# Editing an antibody Fv against CI protein

An aspartate on a helix of the target, CI protein, is ringed by hydrogen bonds from one loop of this antibody Fv. Every structure and binding effect here is computed rather than measured.

Target: MRTETIGDRIRARRKELHLTQKELAAKVGVSNVAISQWEKDETAPKGDNLLKLTDALGCNPIYILHGED

Starting design: VH: QVQLVESGGGVVQPGRSLRLSCAASGFTFGLRLMHWVRQAPGKGLEWVAVISILGLLKYSVDSVKGRFTISRDNSKNTLFLQMNSLRAEDTAVYYCAKNLKPSRNSGAMDVWGQGTTVTVSS VL: QSVLTQPPSVSAAPGQKVTISCSGSSSKIGRSSVSWYQQLPGTAPKLLIYDNSKRPSGIPDRFSGSKSGTSTTLGITGLQTGDEADYYCGTWLRPPGRYVFGGGTKLTVL

In silico complex, binder last:
Amino acid sequence: MRTETIGDRIRARRKELHLTQKELAAKVGVSNVAISQWEKDETAPKGDNLLKLTDALGCNPIYILHGED
Amino acid sequence: QVQLVESGGGVVQPGRSLRLSCAASGFTFGLRLMHWVRQAPGKGLEWVAVISILGLLKYSVDSVKGRFTISRDNSKNTLFLQMNSLRAEDTAVYYCAKNLKPSRNSGAMDVWGQGTTVTVSS
Amino acid sequence: QSVLTQPPSVSAAPGQKVTISCSGSSSKIGRSSVSWYQQLPGTAPKLLIYDNSKRPSGIPDRFSGSKSGTSTTLGITGLQTGDEADYYCGTWLRPPGRYVFGGGTKLTVL
């Protein structure tokens, strides 16, 4: 059984909002590549980027990091 | 002790602009989603807009999209509604409200202001 | 066009019980919880119930909420003349981001 990842949760929330990776990148203030890397779990959002990402996705940082509300 | 106080309402002609303010006290404003809700005379409640903690996510009801902009200044504990291209159907009491929880997909509006009246007439 | 449907009015005598329904399409009402608001004449709305059944501090237990499927109910027992008000349900829409109120129910206490 595959455990849901940080990248999975980012992608799911982005799609719920009908945003492209480009549109989310613009909201967060990062490159499209950064969003792609986060969604693929190649890197993880940290610090200021995590705060901006979760604000743009309308969710709690705890949810993105751990899947728990 | 939690308090929300709206201001900036008034009587204006169609096509004009108004900016509403909502002063917040008694809670950590920068950790809460905030809403605007309006109520036309003799009508029910209509949700107008919501803004996230940092302002990176904003939604509004379709009838005001492109005309109204919700914003906030967390350093001054103040919520705003910029209302452009006002129409007669925008006539209402406008309330600001605090969301109970920090995320947009949960919670309820637990604290409301007293409202400010906007009248749009020729 | 209301996503949430409420009866336009209900009435009952002092001391009696009344229920107010709130229903909507399951495709438009996500997993978001329903809340109930009381608006006394000439006043701002006040939260009565959140998360379908929870009462904020200061709300007496004669106000109750329940959910069955896509239908949610506000129950008021021991009716008092001071309960005469408009009652609204509200919820977050699917996809998340927008909020909606029901059309409202006017409670008359005879």
């Amino acid at each position: 059984m595959r455990t849901e990842t940080i990248g999975d949760r980012i992608r799911a929330r982005r799609k719920e909002l009908h945003l492209t990776q480009k549109e989310l990148a613009a909201k967060v203030g990062v490159s499209n590549v950064a969003i792609s890397q986060w969604e693929k779990d190649e890197t993880a959002p940290k610090g200021d980027n995590l705060l901006k990402l979760t604000d743009a996705l309308g969710c709690n940082p705890i949810y993105i990091l751990h899947g728990e509300d | 002790q939690v308090q929300l106080v709206e201001s900036g309402g008034g009587v204006v002609q169609p096509g004009r602009s108004l900016r509403l303010s909502c002063a917040a006290s008694g809670f950590t404003f920068g950790l809460r989603l905030m809403h605007w809700v309006r109520q036309a005379p003799g009508k029910g409640l209509e949700w107008v807009a919501v803004i996230s903690i940092l302002g990176l996510l904003k939604y509004s009801v379709d009838s005001v999209k492109g005309r109204f902009t919700i914003s906030r200044d967390n350093s001054k504990n103040t919520l705003f509604l910029q209302m452009n291209s006002l129409r007669a159907e925008d006539t209402a009491v406008y309330y600001c409200a605090k969301n109970l929880k920090p995320s947009r997909n949960s919670g309820a509006m637990d604290v409301w202001g007293q409202g400010t009246t906007v009248t749009v007439s020729s | 066009q209301s996503v949430l449907t409420q009866p336009p009015s209900v009435s009952a005598a002092p001391g009696q019980k009344v229920t107010i329904s709130c229903s909507g399409s399951s495709s438009k009402i996500g997993r978001s919880s329903v809340s109930w608001y009381q608006q006394l004449p000439g006043t701002a709305p006040k939260l009565l119930i959140y998360d379908n059944s929870k009462r904020p501090s200061g709300i007496p237990d004669r106000f109750s909420g329940s959910k069955s499927g896509t239908s949610t109910t506000l129950g008021i027992t021991g009716l008092q003349t001071g309960d005469e008000a408009d009652y609204y349900c509200g919820t977050w829409l699917r996809p998340p981001g927008r909020y909606v109120f029901g059309g409202g129910t006017k409670l008359t206490v005879l």

Numbering is sequential along each chain, not by an antibody scheme. Binder residues are marked VH or VL; unmarked residues are the target's. The aspartate, D55, meets VH positions 52 to 56 in CDR-H2, while CDR-H3 reaches the loop at G58 and CDR-L3 touches E16. The starting sequence is the first working design.

## VH L to R at position 56, R to K at position 104

Problem. VH L56 lies against K52, D55 and A56, its backbone hydrogen-bonding to K27 and D55. VH R104 bonds to the L57 backbone and touches G58, near the like-charged R13. Is this mutant affinity-enhancing, affinity-reducing or affinity-neutral?

Solution. Affinity-reducing, by prediction. No reliable pose emerges, though arginine may be repelled by K52.

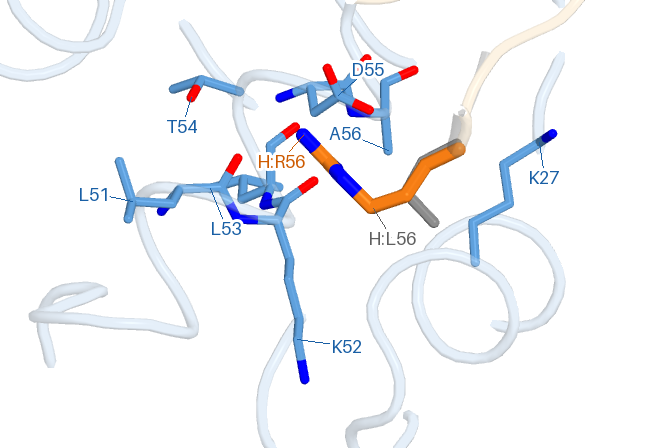
VH L to R at position 56, overlaid on the earlier pose near K27, K52 and D55, with the old side chain gray, the new orange and target residues blue. Only one of the repeated predictions is pictured each time, with dashes for its possible hydrogen bonds; the discussion ignores those that don't recur across predictions.

## VH L to A at position 56, VL P to S at position 95

Problem. VH L56 covers K52, D55 and A56; VL P95 rests on E16. How do these edits affect predicted binding?

Solution. Negative. The mutant cannot be placed confidently; both edits remove nonpolar surface, so either could be responsible.

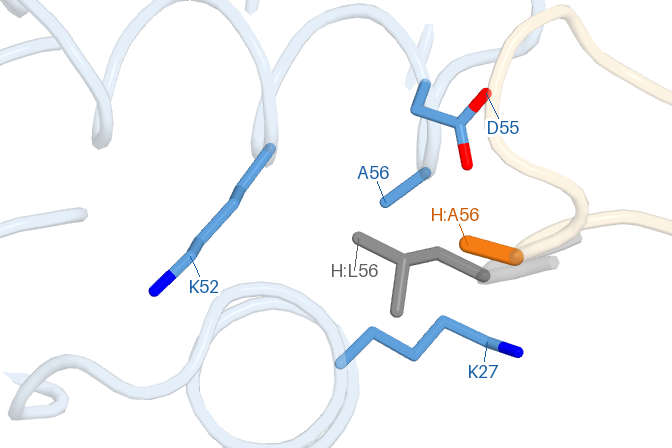
VH L to A at position 56, beside K27, K52, D55 and A56.

## VH L to H at position 56, R to T at position 104

Problem. VH L56 leans on the D55 helix, and VH R104 sits near R13. Claim: this mutant outperforms the working design. Agree or disagree?

Solution. Disagree; predicted binding is about equal, and the working design stays. In a shifted pose, VH H56 hydrogen-bonds to D55 and VH T104 to R13, while VH Y59 leaves L17. Relief of charge repulsion may offset losing leucine.

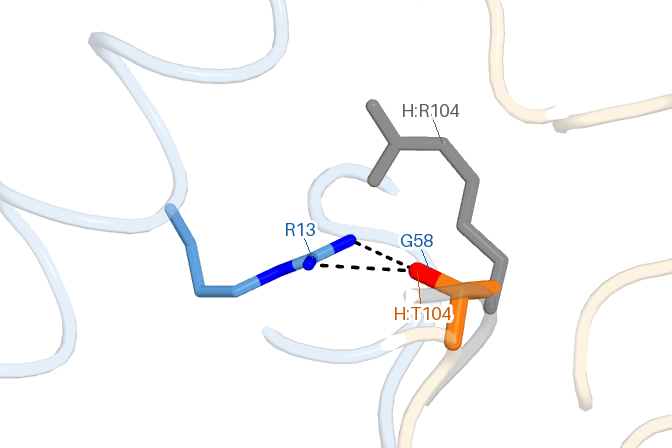
VH R to T at position 104, near R13 and G58, with the old binder overlaid on the new pose.

## VH S to L at position 103, R to G at position 104

Problem. VH S103 grazes G58 and C59; VH R104 contacts L57 and G58 near R13. Does this mutant bind more tightly or more loosely than the working design?

Solution. More tightly, as modelled, and both edits are kept. VH L103 brushes N60 and P61, VH G104 skims G58 through N60, and VL R94 gains a salt bridge with E16. Removing positive charge beside R13 plausibly helps, though neither edit is tested alone.

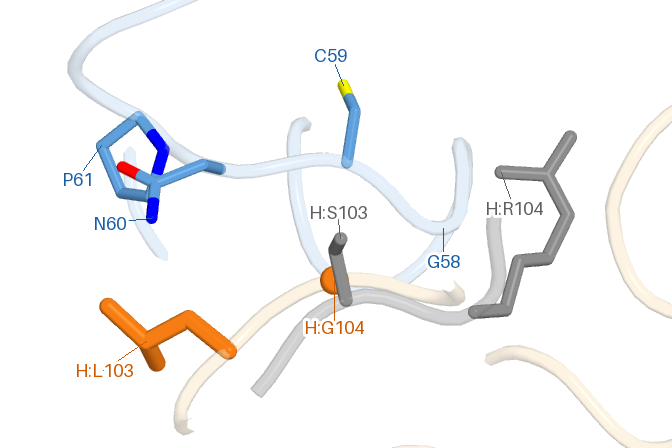
VH S to L at position 103 and R to G at position 104, along G58 through P61, with the old binder overlaid.

## VH L to F at position 33, I to P at position 53

Problem. VH L33 has no steady target contact; the VH I53 backbone hydrogen-bonds to D55. Categorise the edits: affinity-enhancing, affinity-reducing or affinity-neutral?

Solution. Strongly affinity-enhancing in the prediction, so this becomes the working design. VH F33 settles on G58, and VL P96 reaches L17. VH P53, lacking an amide hydrogen, only grazes D55. Glycine leaves the target backbone exposed, which probably suits an aromatic ring, while proline may stiffen CDR-H2.

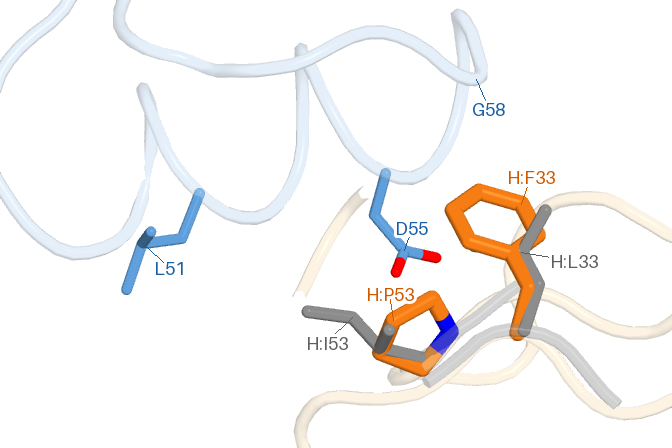
VH L to F at position 33 and I to P at position 53, with L51, D55 and G58.

## VH L to F at position 54, L to P at position 103

Problem. VH L54 lies against K52 and D55, and VH L103 now rests on P61. What is the effect on predicted binding?

Solution. Negative, and strongly so. VH F54 keeps those contacts and adds L51, but VH P103 loses P61 and only skims the target loop. That loss, or crowding by phenylalanine, may outweigh the added contact.

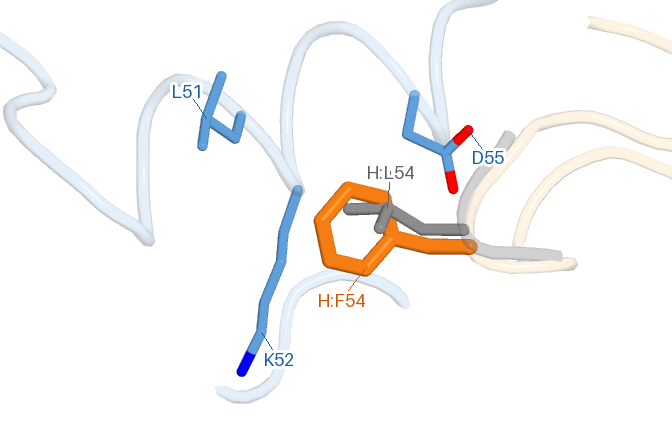
VH L to F at position 54, beside L51, K52 and D55.

## VH S to K at position 52, N to S at position 105

Problem. VH S52 hydrogen-bonds to D55; VH N105 brushes G58. Claim: these edits make a better binder. Agree or disagree?

Solution. Disagree; predicted binding is far worse, with no dependable pose. Lysine complements aspartate in charge but is probably too long for serine's place.

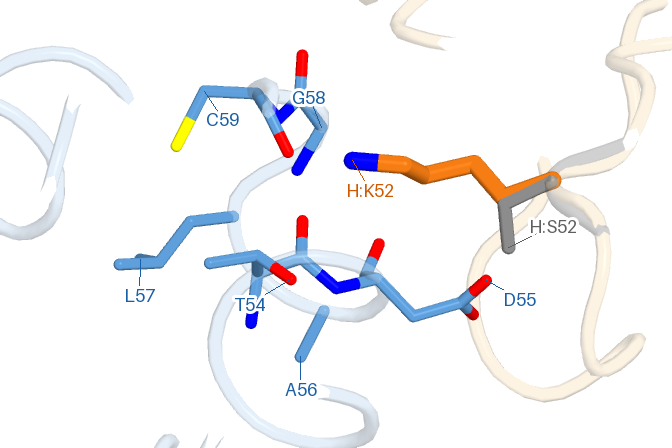
VH S to K at position 52, overlaid on the earlier pose near T54 through C59.

## VH F to T at position 33, L to N at position 54

Problem. VH F33 covers G58, and VH L54 contacts K52 and D55. Would you expect tighter or looser binding from this mutant?

Solution. Far looser, as computed. In a different pose, VH T33 lacks steady contact and VH N54 hydrogen-bonds to the T54 and C59 backbones. These bonds apparently cannot replace the lost nonpolar packing.

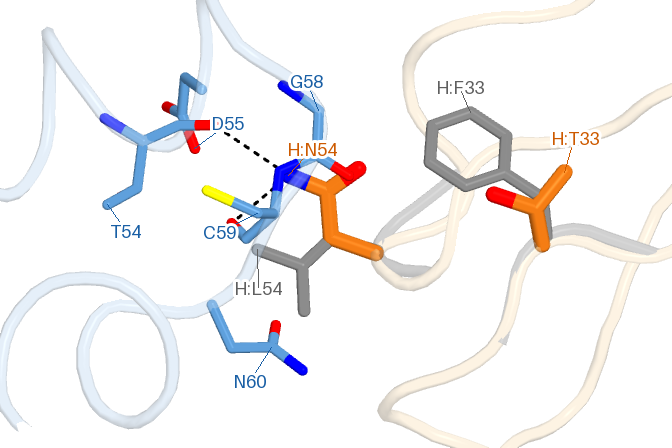
VH F to T at position 33 and L to N at position 54, near T54, G58 and C59, with the old binder overlaid.

## VH L to N at position 56, VL P to S at position 95

Problem. VH L56 rests against K52, D55 and A56; VL P95 now only grazes E16 and H18. Do these edits enhance affinity, reduce it or leave it unchanged?

Solution. They sharply reduce predicted affinity. The pose is uncertain, but polar asparagine may be a poor substitute for leucine's nonpolar surface.

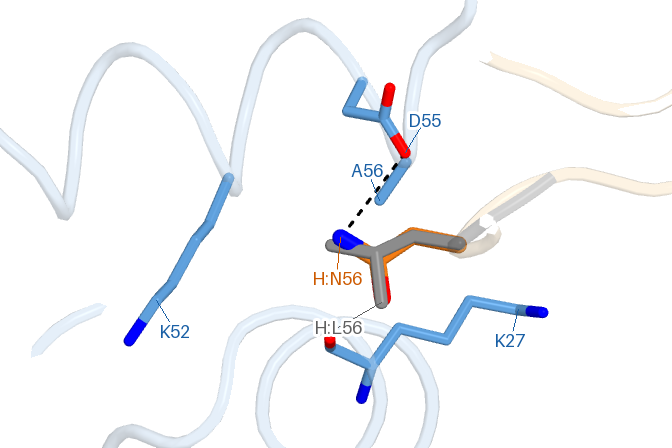
VH L to N at position 56, beside K27, K52, D55 and A56.

## VH L to H at position 56, VL P to H at position 96

Problem. VH L56 meets the D55 helix; VL P96 lies against E16 and L17. Which word describes the predicted effect of these two histidines?

Solution. Negative, by a wide margin, and no trustworthy pose results. VH H56 was tolerated earlier alongside VH T104, so the VL edit or the changed background may matter.

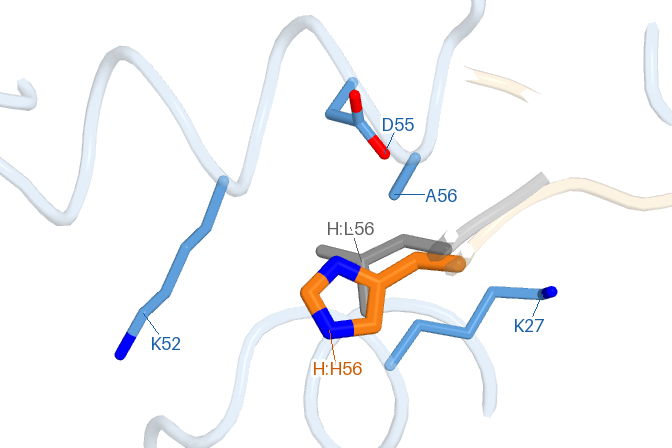
VH L to H at position 56, overlaid on the earlier pose near K52, D55 and A56.

## VH S to R at position 52, G to K at position 55

Problem. VH S52 hydrogen-bonds to D55, which VH G55 lightly touches. Claim: this mutant binds better than the working design. Agree or disagree?

Solution. Disagree; it is predicted to bind far worse. Its placement is unresolved, but two long side chains probably crowd the turn around D55.

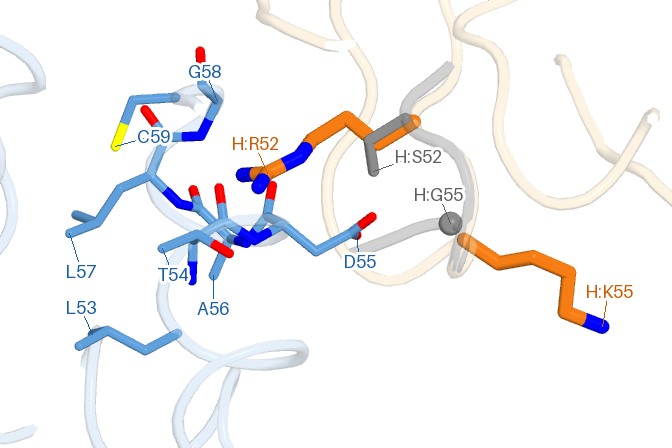
VH S to R at position 52 and G to K at position 55, overlaid on the earlier pose around D55.

## VH F to W at position 33, P to Q at position 53

Problem. VH F33 sits on G58, and VH P53 skims D55. Is this mutant's hold tighter or looser than the working design's?

Solution. Much looser, by prediction. VH W33 still covers G58 and VH Q53 restores a backbone bond to D55, but VH L103 trades P61 for C59 and VL P96 leaves L17. The larger ring may displace neighbouring loops, or CDR-H2 may become more flexible.

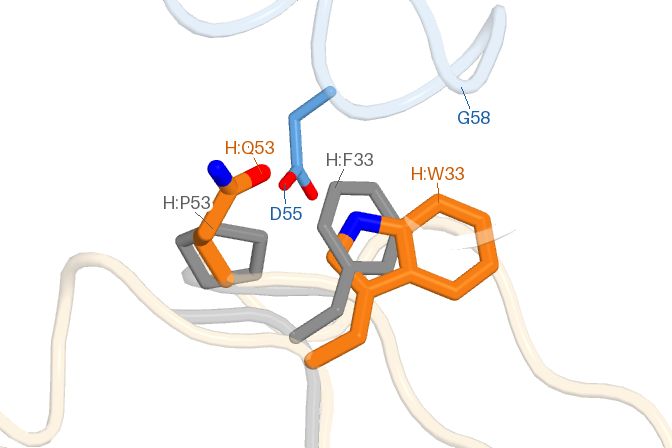
VH F to W at position 33 and P to Q at position 53, with D55 and G58.

## VH L to I at position 103, VL P to N at position 96

Problem. VH L103 contacts P61; VL P96 contacts E16 and L17. Is the pair of edits affinity-enhancing, affinity-reducing or affinity-neutral?

Solution. Strongly affinity-reducing, as modelled. VH I103 moves to C59 and N60, VL N96 makes no steady contact, and VL R94 approaches the like-charged R13. Leaving P61 and adding repulsion may both contribute.

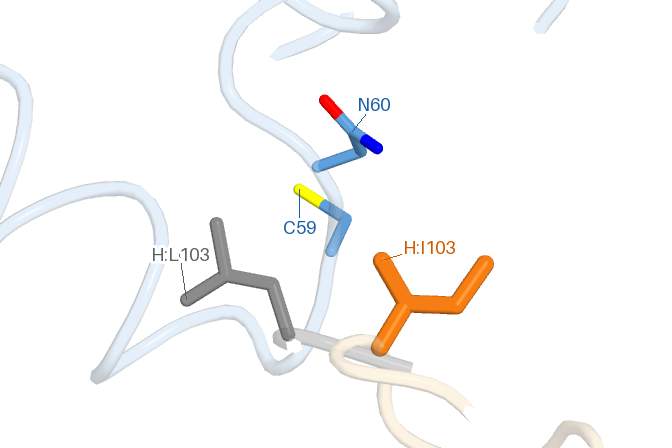
VH L to I at position 103, near C59 and N60, with the old binder overlaid.

## VH S to H at position 52, P to R at position 102

Problem. VH S52 hydrogen-bonds to D55; VH P102 brushes N60. What effect do these edits have on predicted binding?

Solution. Negative, heavily so, with no convincing pose. Again a larger residue at VH position 52 may not fit, although losing proline could also unsettle CDR-H3.

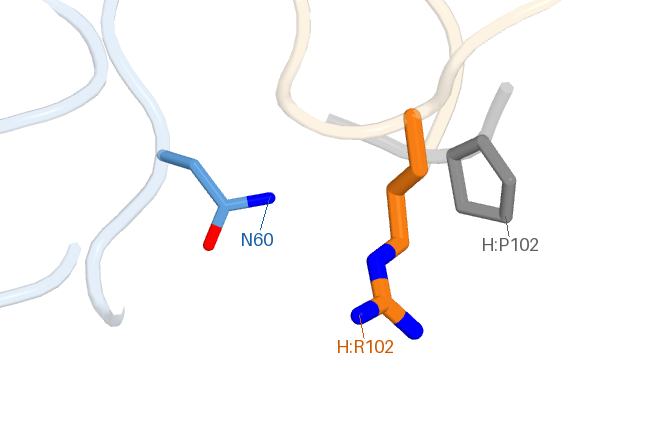
VH P to R at position 102, overlaid on the earlier pose beside N60.

## VH R to F at position 32, N to G at position 105

Problem. VH R32 has no steady target contact, and VH N105 grazes G58. Claim: this mutant outperforms the working design. Agree or disagree?

Solution. Agree, it is predicted to bind better, and both edits are kept. Neither new residue steadily touches the target, and VL P96 leaves E16 and L17, so the contacts do not explain the gain.

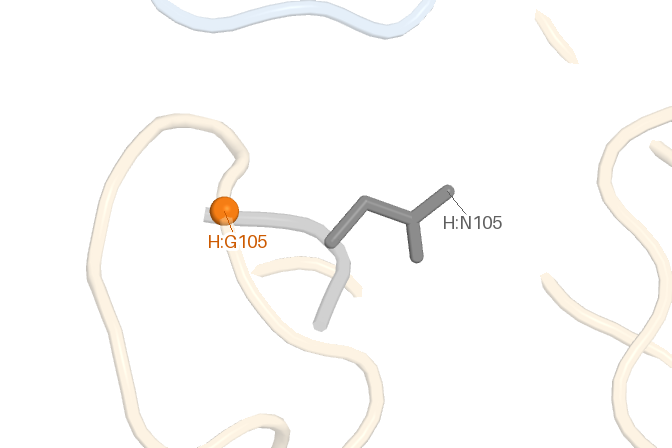
VH N to G at position 105, with the old binder overlaid and no target residue close enough to draw.

## What this target wants

The last mutant is the best overall, with a confidently modelled interface and far better predicted binding than the start. It carries VH F32, F33, P53, L103, G104 and G105.

Final design: VH: QVQLVESGGGVVQPGRSLRLSCAASGFTFGLFFMHWVRQAPGKGLEWVAVISPLGLLKYSVDSVKGRFTISRDNSKNTLFLQMNSLRAEDTAVYYCAKNLKPLGGSGAMDVWGQGTTVTVSS VL: QSVLTQPPSVSAAPGQKVTISCSGSSSKIGRSSVSWYQQLPGTAPKLLIYDNSKRPSGIPDRFSGSKSGTSTTLGITGLQTGDEADYYCGTWLRPPGRYVFGGGTKLTVL

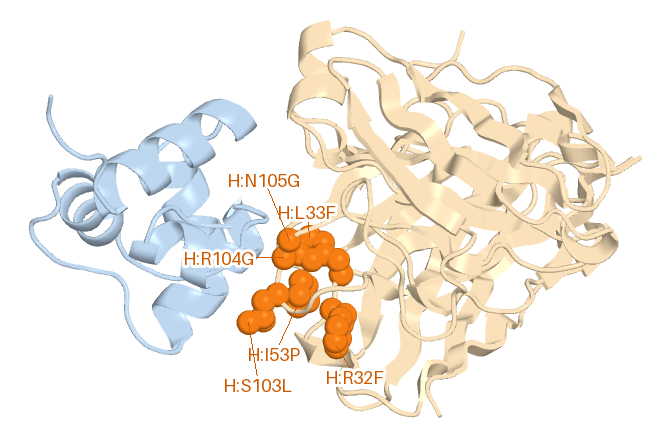
The final complex, target pale blue and binder pale orange, with side chains that differ from the start as orange spheres.

The predictions favor holding D55 with neutral hydrogen bonds, from the small VH S52 and the backbones of VH L54, G55 and L56, while the two leucines lie against its helix. They also favor phenylalanine at VH position 33 over G58, paired with VH P53, and leucine at VH position 103 against P61. At E16, VL R94 supplies a salt bridge and VL P95 adds packing.

Because edits come in pairs, individual preferences remain inferences. The predictions argue against bulky residues at VH position 52, even positive ones, against positive charge near R13, and generally against trading nonpolar packing for polar side chains.